# Mutating a nanobody against an ATP synthase delta/epsilon domain

The binder covered a set of strands and adjoining loops on a bacterial protein containing the N-terminal domain of the ATP synthase F1 delta/epsilon subunit. This surface mixed hydrophobic side chains with charged ones. All structures and binding effects here were computed, and none was measured.

Target sequence: MLDIRVLTPERLVFQGKAESVVLPGERGVFEIQPHHKRLLSRLIHGRMIIDGQKFEISRGVVKVGLNEVIVIVEEPG

Starting nanobody: QVQLVETGGGLVQPGGSLRLSCTASGFSIINYDMTWYRQAPGKQRELVAVIFDDGGPANYTDSVRGRFTISRDNTKNMVYLQMNSLKPEDTAVYYCNVAGGNSWGQGTQVTVSS

The two are predicted to dock like this:
């Protein structure tokens, strides 16, 4: 399972374990699963899906390493 | 009891078109974001497209944007992938799923060869 933290500059939005994170990347939609290679990517306005739960974001960055996923985002509005 | 059955694959020439269908049974897709994935030989399964349950714009990986269109018919419990301007690098087994789902069908083979 992935260990996931989703943060804004001001708060923790989500913390937990998941089998999948779907992200709106600059080069299109992509998915992170356990054992994903290390990655740092910019995120655009769109929807992030964590094991079926949807989160709307305006922009952000994701860092992936050793089944840990850290997402830093701005929420819309 | 949950099943996803992919159909519509085949052998096509570069520049051709195919329409893939996904029939879901054992659950209703109406409340799920639905996805297409593909897996080429020797590669990891990759996400191709997402269609959201609430009518938001579909999302695509960059390599298929403008060529592939995901759609859904909730009354028939089906998901589709219209694939135009096919390229050899699109050769793969295509699978549908709920977003984040862990239950896979057999997939449908798409082969693009000159």
């Amino acid at each position: 399972m992935l260990d996931i933290r989703v943060l804004t500059p001001e708060r923790l939005v989500f913390q937990g374990k998941a089998e999948s994170v779907v992200l709106p990347g600059e080069r299109g939609v992509f998915e992170i699963q356990p054992h994903h290679k290390r990655l740092l990517s910019r995120l655009i306005h769109g929807r992030m899906i964590i094991d079926g739960q949807k989160f709307e974001i305006s922009r952000g960055v994701v860092k992936v390493g050793l089944n840990e996923v850290i997402v830093i985002v701005e929420e819309p509005g | 009891q949950v099943q996803l059955v992919e159909t519509g694959g085949g052998l096509v020439q570069p520049g051709g078109s195919l329409r893939l269908s996904c029939t879901a049974s054992g659950f209703s897709i109406i409340n799920y974001d639905m996805t297409w994935y593909r897996q080429a030989p020797g590669k990891q399964r990759e996400l191709v497209a997402v269609i959201f349950d609430d009518g938001g714009p579909a999302n695509y990986t960059d390599s298929v944007r403008g060529r592939f269109t995901i759609s859904r018919d909730n009354t028939k419990n089906m998901v589709y992938l219209q694939m135009n301007s096919l390229k050899p690098e699109d050769t793969a087994v295509y699978y549908c799923n709920v977003a984040g789902g862990n239950s896979w069908g057999q997939g449908t083979q798409v082969t693009v060869s000159s």

Numbering runs sequentially along each chain, without an antibody scheme. In the starting model, the binder's Asp33 and Asp53 formed salt bridges with target Lys54, and its Asp54 with target Arg47. Binder Phe52 and Ala99 rested on target Ile49, while binder Leu47, Val50 and Asn59 gathered around target Val29.

A script chose the mutations. Each variant was built on the incumbent, the best design so far, and its mutations were kept only if it scored better.

## Asp33Pro

Basically, Asp33Pro pushed predicted binding downward. In CDR1, the aspartate had packed against target Ile49 and Lys54 and paired with the lysine's charge. Proline kept the packing but could not form the salt bridge, which was the likely cost.

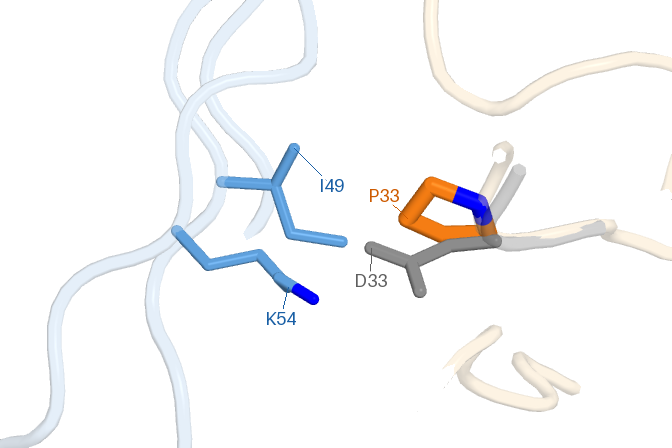
Asp33Pro beside target Ile49 and Lys54, with the old side chain gray, the new one orange and target residues blue. Only one of the repeated predictions is pictured each time, with dashes for its possible hydrogen bonds; the description keeps to bonds found in a majority of the models.

## Phe52Met

The Phe52Met mutant was expected to bind less avidly than the incumbent. This CDR2 ring had spanned target Arg47, Ile49 and Lys54, whereas methionine reached only Arg47. Binder Asp33 gained packing and a salt bridge with Arg47, and Asn31 a backbone hydrogen bond to target Lys54. These gains apparently did not make up for losing a broad, rigid ring.

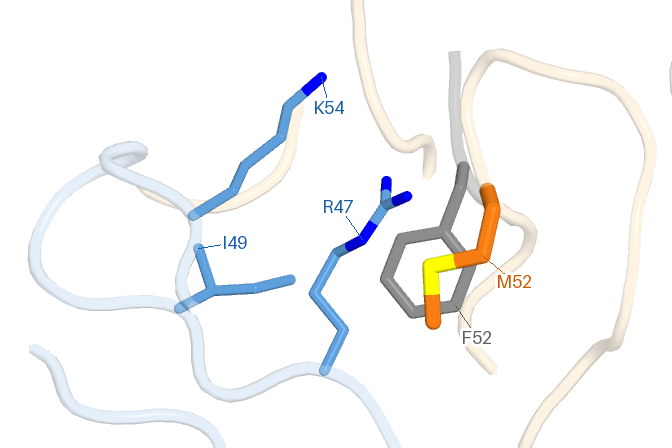
Phe52Met with target Arg47, Ile49 and Lys54.

## Phe52Trp, Asn59Trp and Gly100His

With Phe52Trp, Asn59Trp and Gly100His, predicted binding fell sharply, and no reliable complex emerged. Phe52 had covered the patch around target Ile49, Asn59 had lain against Val29, and Gly100 in CDR3 had grazed Ser20 and Asp51. Every replacement added bulk, so crowding was plausible, but no single mutation could be blamed.

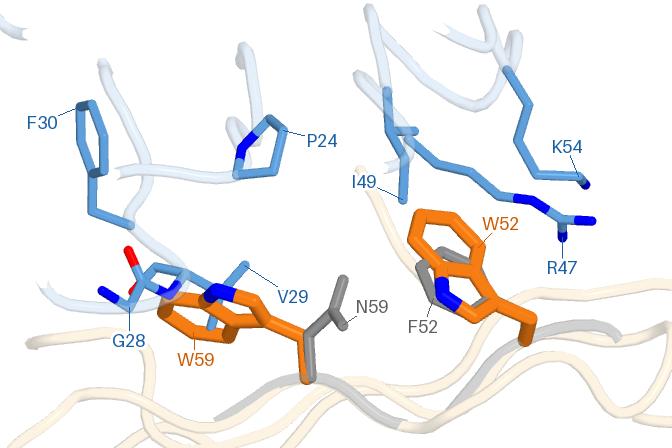
Phe52Trp and Asn59Trp laid onto the earlier pose, near target Val29, Arg47, Ile49 and Lys54.

## Ala99Leu

Predicted affinity after Ala99Leu stood far below the incumbent's. The alanine methyl in CDR3 had packed against target Ile49, and with leucine the binder had no dependable placement. Although leucine suits a hydrophobic partner, there may have been too little room for its branched end.

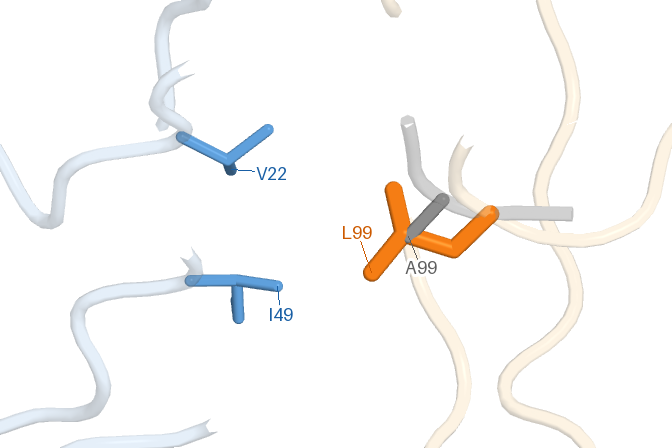
Ala99Leu with target Val22 and Ile49.

## Asp54Pro

The binder bearing Asp54Pro was modelled as engaging the target less tightly than the incumbent. Proline gave up this CDR2 position's salt bridge with target Arg47 and made no lasting contact, though binder Asp33 and Asp53 took over the arginine. Binder Phe52 also left target Ile49, and Asp62 lost its backbone hydrogen bond with target Arg27. Proline's constraint on the loop may have mattered more than the missing charge.

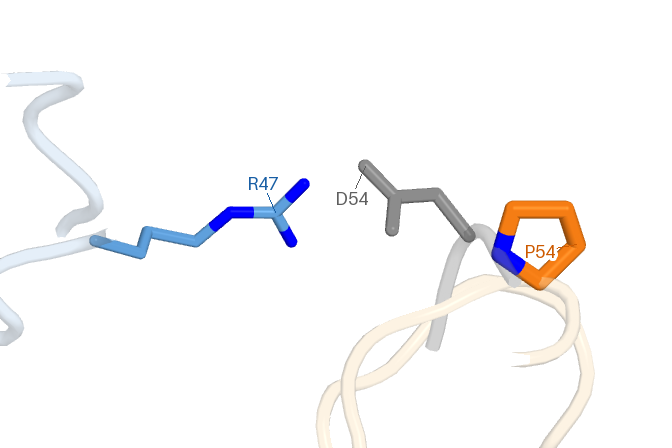
Asp54Pro with target Arg47.

## Asp33Asn, Asp54Glu and Ala99Ser

Together, Asp33Asn, Asp54Glu and Ala99Ser drove predicted binding steeply downward, leaving the pose uncertain. Asparagine removed a charge facing target Lys54, glutamate lengthened the acid facing Arg47, and serine put a hydroxyl beside hydrophobic Ile49. Their separate costs could not be read from this variant.

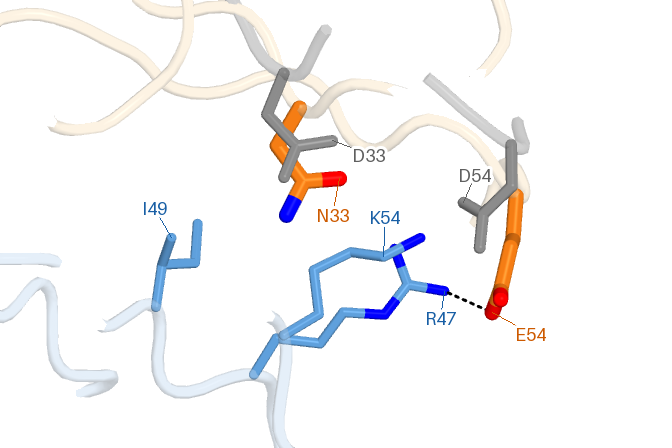
Asp33Asn and Asp54Glu with target Arg47, Ile49 and Lys54.

## Phe52His, Asp54Thr and Gly100Ala

The mutant with Phe52His, Asp54Thr and Gly100Ala was expected to bind far less avidly, and it could not be placed with confidence. It had a smaller, more polar ring for the target's Ile49 patch, one less acid for Arg47, and an added methyl near Ser20. Any of these could have contributed.

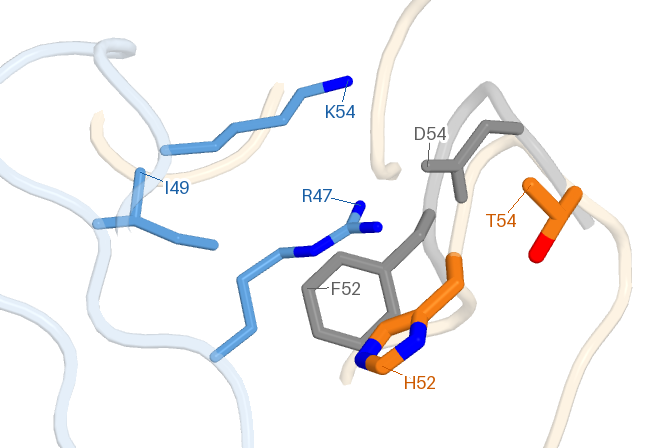
Phe52His and Asp54Thr with target Arg47, Ile49 and Lys54.

## Val50Met

With Val50Met, the computed binding became much weaker. The CDR2 valine had packed against target Val29, and the methionine variant produced no trustworthy pose. A long, flexible chain may have fitted poorly where a compact one, branched at the beta carbon, had sat.

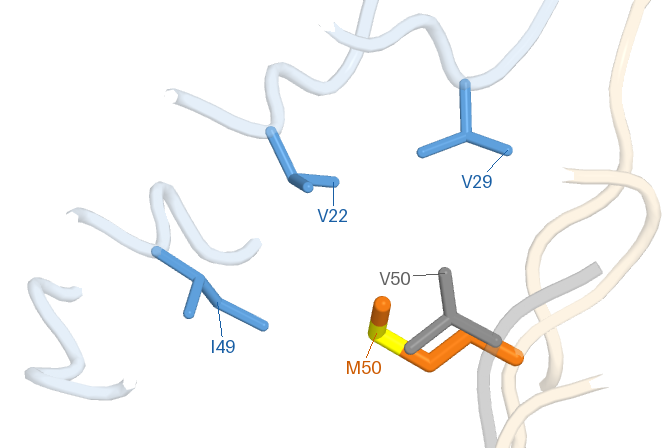
Val50Met with target Val22, Val29 and Ile49.

## Gly100Thr

Predicted affinity after Gly100Thr stood about level with the incumbent's, so glycine stayed. Where glycine had only brushed target Ser20 and Asp51, threonine packed on both and on Ile49, and hydrogen-bonded to the backbone of Gly52. The contacts did not explain why this brought no gain.

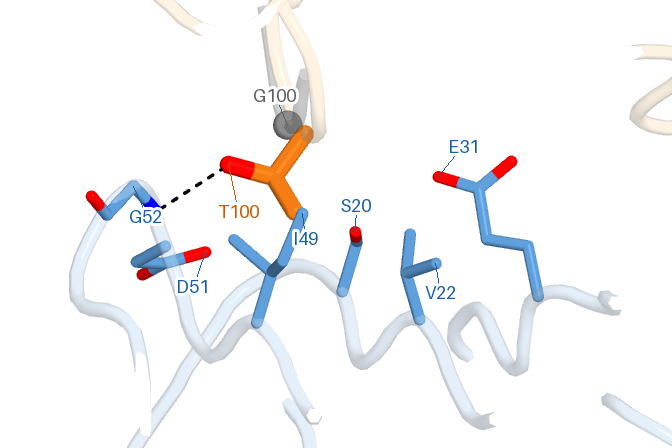
Gly100Thr with target Ser20, Ile49, Asp51, Gly52 and nearby residues.

## Asp53Tyr

The binder bearing Asp53Tyr was predicted to engage the target far less tightly, with no settled pose. The CDR2 aspartate had formed a salt bridge with target Lys54. Tyrosine was both neutral and much larger, and the missing charge was a likely source of the loss.

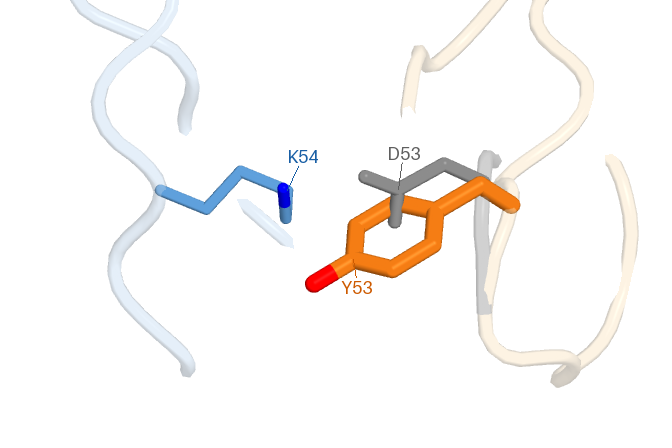
Asp53Tyr with target Lys54.

## Ala99Gln

Basically, Ala99Gln lowered predicted binding. Glutamine kept alanine's packing on target Ile49 and added hydrogen bonds to Ser20 and the Gly52 backbone, while binder Asp33 lost its contact with Ile49. As with leucine, a larger side chain seemed to fit less well here, despite the new bonds.

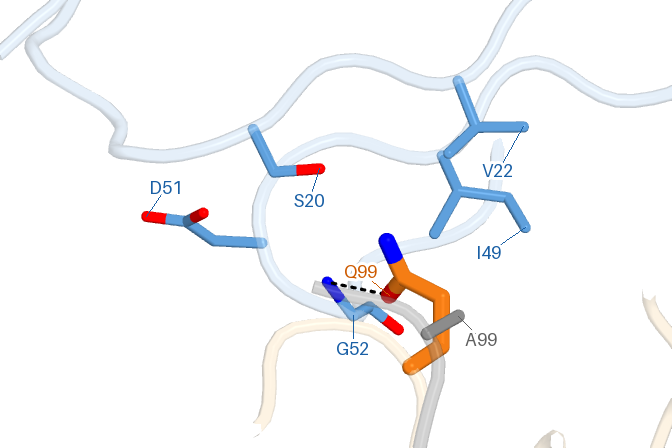
Ala99Gln with target Ser20, Val22, Ile49, Asp51 and Gly52.

## Asp33Gln, Val50Trp and Asp54Gln

The mutant combining Asp33Gln, Val50Trp and Asp54Gln was expected to bind much less avidly and yielded no credible complex. The glutamines neutralized partners of target Lys54 and Arg47, while tryptophan replaced the small side chain against Val29. Lost charge and crowding could not be told apart.

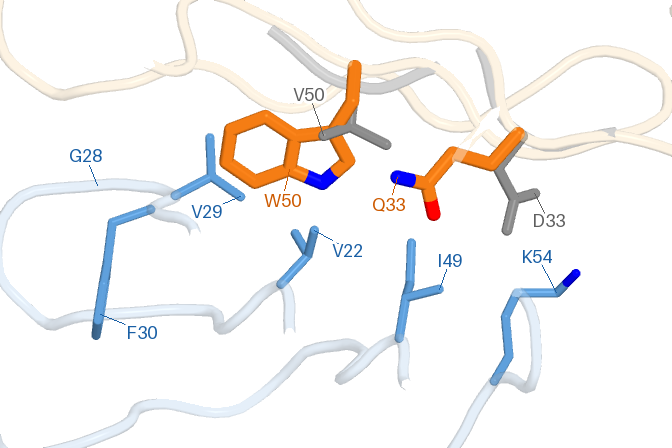
Asp33Gln and Val50Trp laid onto the earlier pose, near target Val22, Val29, Ile49 and Lys54.

## Asp33Leu

With Asp33Leu, predicted binding dropped a long way, and the binder's position became unreliable. Leucine resembles aspartate in shape and might have packed on target Ile49, but it could not pair with Lys54. Taken with the proline result, this suggested that the position needed its charge.

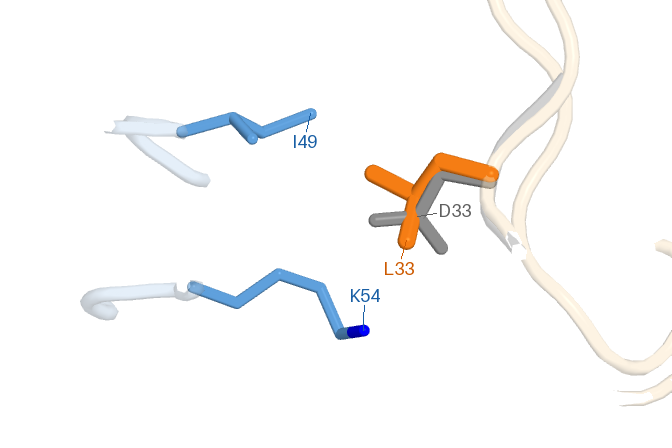
Asp33Leu laid onto the earlier pose, beside target Ile49 and Lys54.

## Asp33Glu, Phe52Gly and Ala99Tyr

Computed affinity after Asp33Glu, Phe52Gly and Ala99Tyr stood far below the incumbent's, and no pose was convincing. All three original residues had touched target Ile49. Glutamate kept the charge but extended it, glycine removed a ring, and tyrosine added one in place of a methyl. So much changed that glutamate could not be judged on its own.

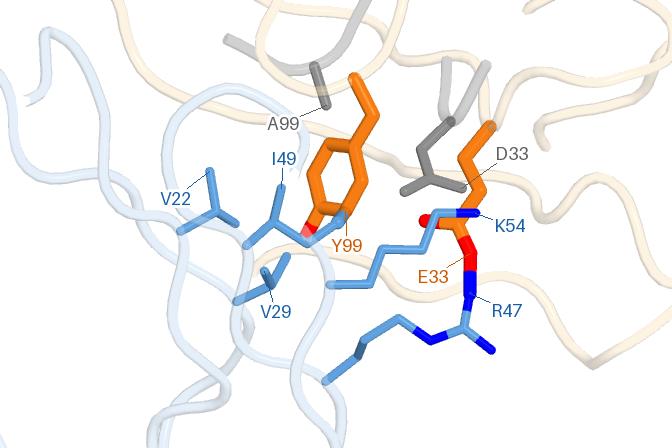
Asp33Glu and Ala99Tyr with target Val22, Val29, Arg47, Ile49 and Lys54.

## Val50Ile

The binder bearing Val50Ile was predicted to engage the target more tightly, and it became the incumbent. Valine had packed on target Val29, whereas isoleucine lightly touched Val22, Val29 and Ile49. Binder Asp33 lost its packing on Ile49, so the contacts did not clearly explain the gain. Unlike methionine, isoleucine kept valine's beta branch, and its extra carbon may have filled the hydrophobic space a little better.

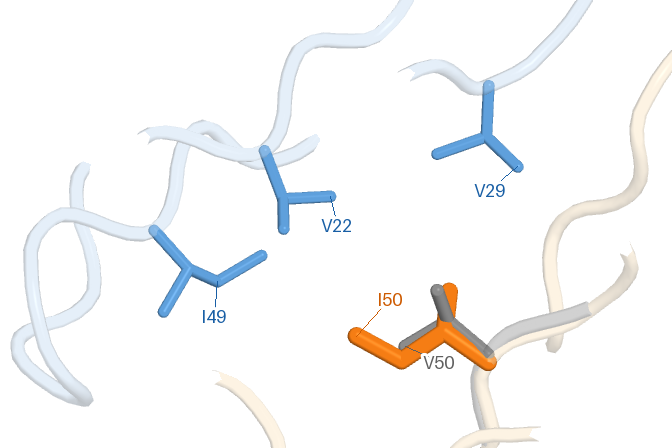
Val50Ile with target Val22, Val29 and Ile49.

## Asp33Phe, Ile50Leu and Gly100Asp

In combination, Asp33Phe, Ile50Leu and Gly100Asp pushed predicted binding far downward, with no well-defined complex. Phenylalanine removed a salt bridge to target Lys54, leucine moved the branch point beside Val29, and aspartate introduced a charge near Ser20 and the acidic Asp51. The loss matched earlier results at position 33, but that mutation was not isolated.

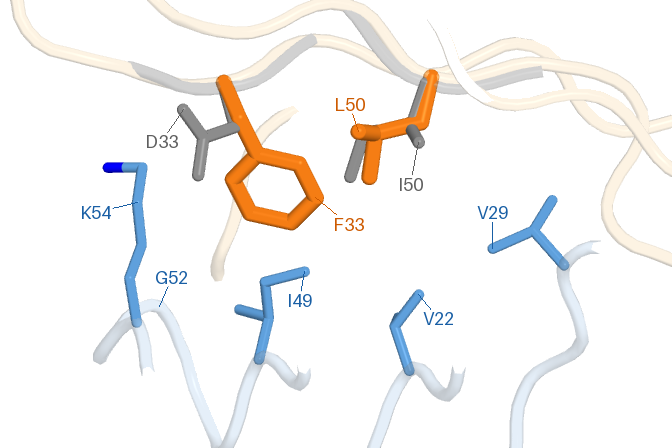
Asp33Phe and Ile50Leu laid onto the earlier pose, near target Val22, Val29, Ile49 and Lys54.

## Asn31Thr, Tyr32Lys and Asp54Glu

The mutant with Asn31Thr, Tyr32Lys and Asp54Glu was expected to bind more avidly, and all three mutations were carried forward. Neither of the old CDR1 residues had made steady contact. Thr31 now formed a backbone hydrogen bond to target Lys54, Lys32 stayed unengaged, and Glu54 dropped the salt bridge with target Arg47.

The wider interface shifted too. Binder Asp33 paired with Arg47 and regained Ile49, and framework Arg45 made a backbone hydrogen bond to target Gln33. Binder Leu47 left target Phe30, Phe52 left Ile49, and Asp62 lost its backbone bond with Arg27. No single mutation could take the credit, but a salt bridge from position 54 appeared dispensable.

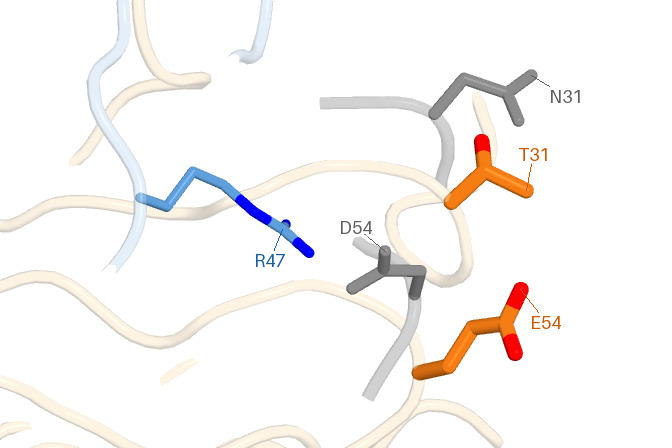
Asp54Glu and Asn31Thr with target Arg47.

## Thr31Tyr

With Thr31Tyr, the modelled binding weakened greatly. Threonine's backbone hydrogen bond to target Lys54 gave way to a glancing contact, and binder Asp33 slipped off target Ile49. The bulky ring may have shifted CDR1, showing how a side chain could matter even where the bond came from the backbone.

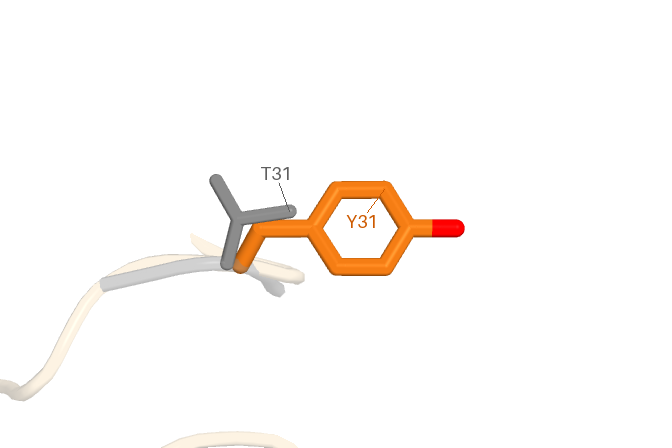
Thr31Tyr, with no target residue close enough to be drawn.

## Asp53Ser

Predicted affinity after Asp53Ser stood far below the incumbent's, and no reliable pose remained. By then the aspartate formed salt bridges with both target Arg47 and Lys54. Since small serine and large tyrosine both fared badly, the lost negative charge was a likelier cause than size.

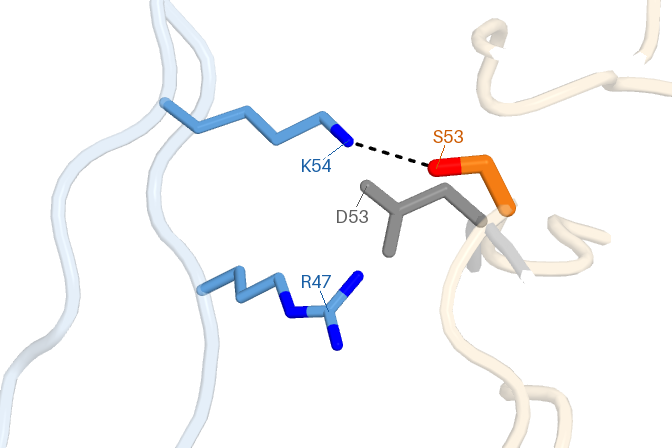
Asp53Ser with target Arg47 and Lys54.

## The resulting design

The best design carried Asn31Thr, Tyr32Lys, Val50Ile and Asp54Glu. It was predicted to bind far better than the starting nanobody, with a confidently modelled interface.

Final sequence: QVQLVETGGGLVQPGGSLRLSCTASGFSIITKDMTWYRQAPGKQRELVAIIFDEGGPANYTDSVRGRFTISRDNTKNMVYLQMNSLKPEDTAVYYCNVAGGNSWGQGTQVTVSS

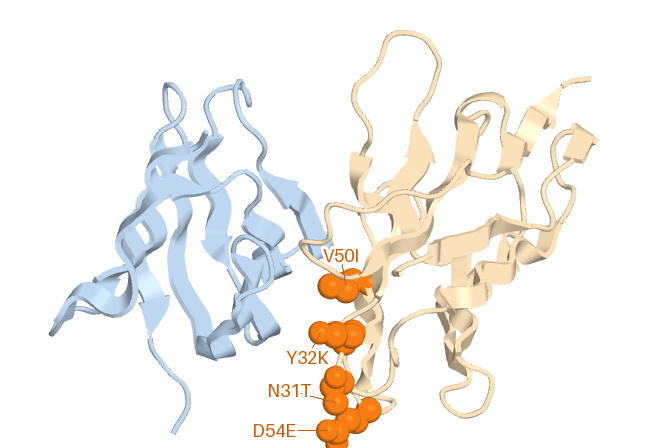
The whole final complex, with the target pale blue, the binder pale orange and the side chains that differ from the start as orange spheres.

## What this target wants from a binder

The predictions favored acids at binder positions 33 and 53, where aspartates paired with target Arg47 and Lys54. Every neutral replacement tried alone at either position lowered predicted binding. Nearby, they favored phenylalanine at 52, which ended up against Arg47, and threonine over tyrosine at 31, where the backbone bonded to Lys54. Position 54 needed no direct contact, though proline was disfavored.

On the hydrophobic patch, the models preferred a beta-branched residue at binder position 50, ideally isoleucine, against target Val29, and a small alanine at 99 against Ile49. The framework supplied much of the rest: Leu47 lay on target Val22, Val29 and Glu31, Tyr37 hydrogen-bonded to Glu31, and Tyr60 paired backbones with Val29. These framework residues were never mutated, so their importance was inferred from contacts alone.

The predictions argued against neutralizing the key aspartates, putting methionine at 50 or 52, and enlarging position 99. Extra hydrogen bonds from 99 or 100 brought no predicted benefit, so charge pairing and close fit appeared to matter more than added contacts.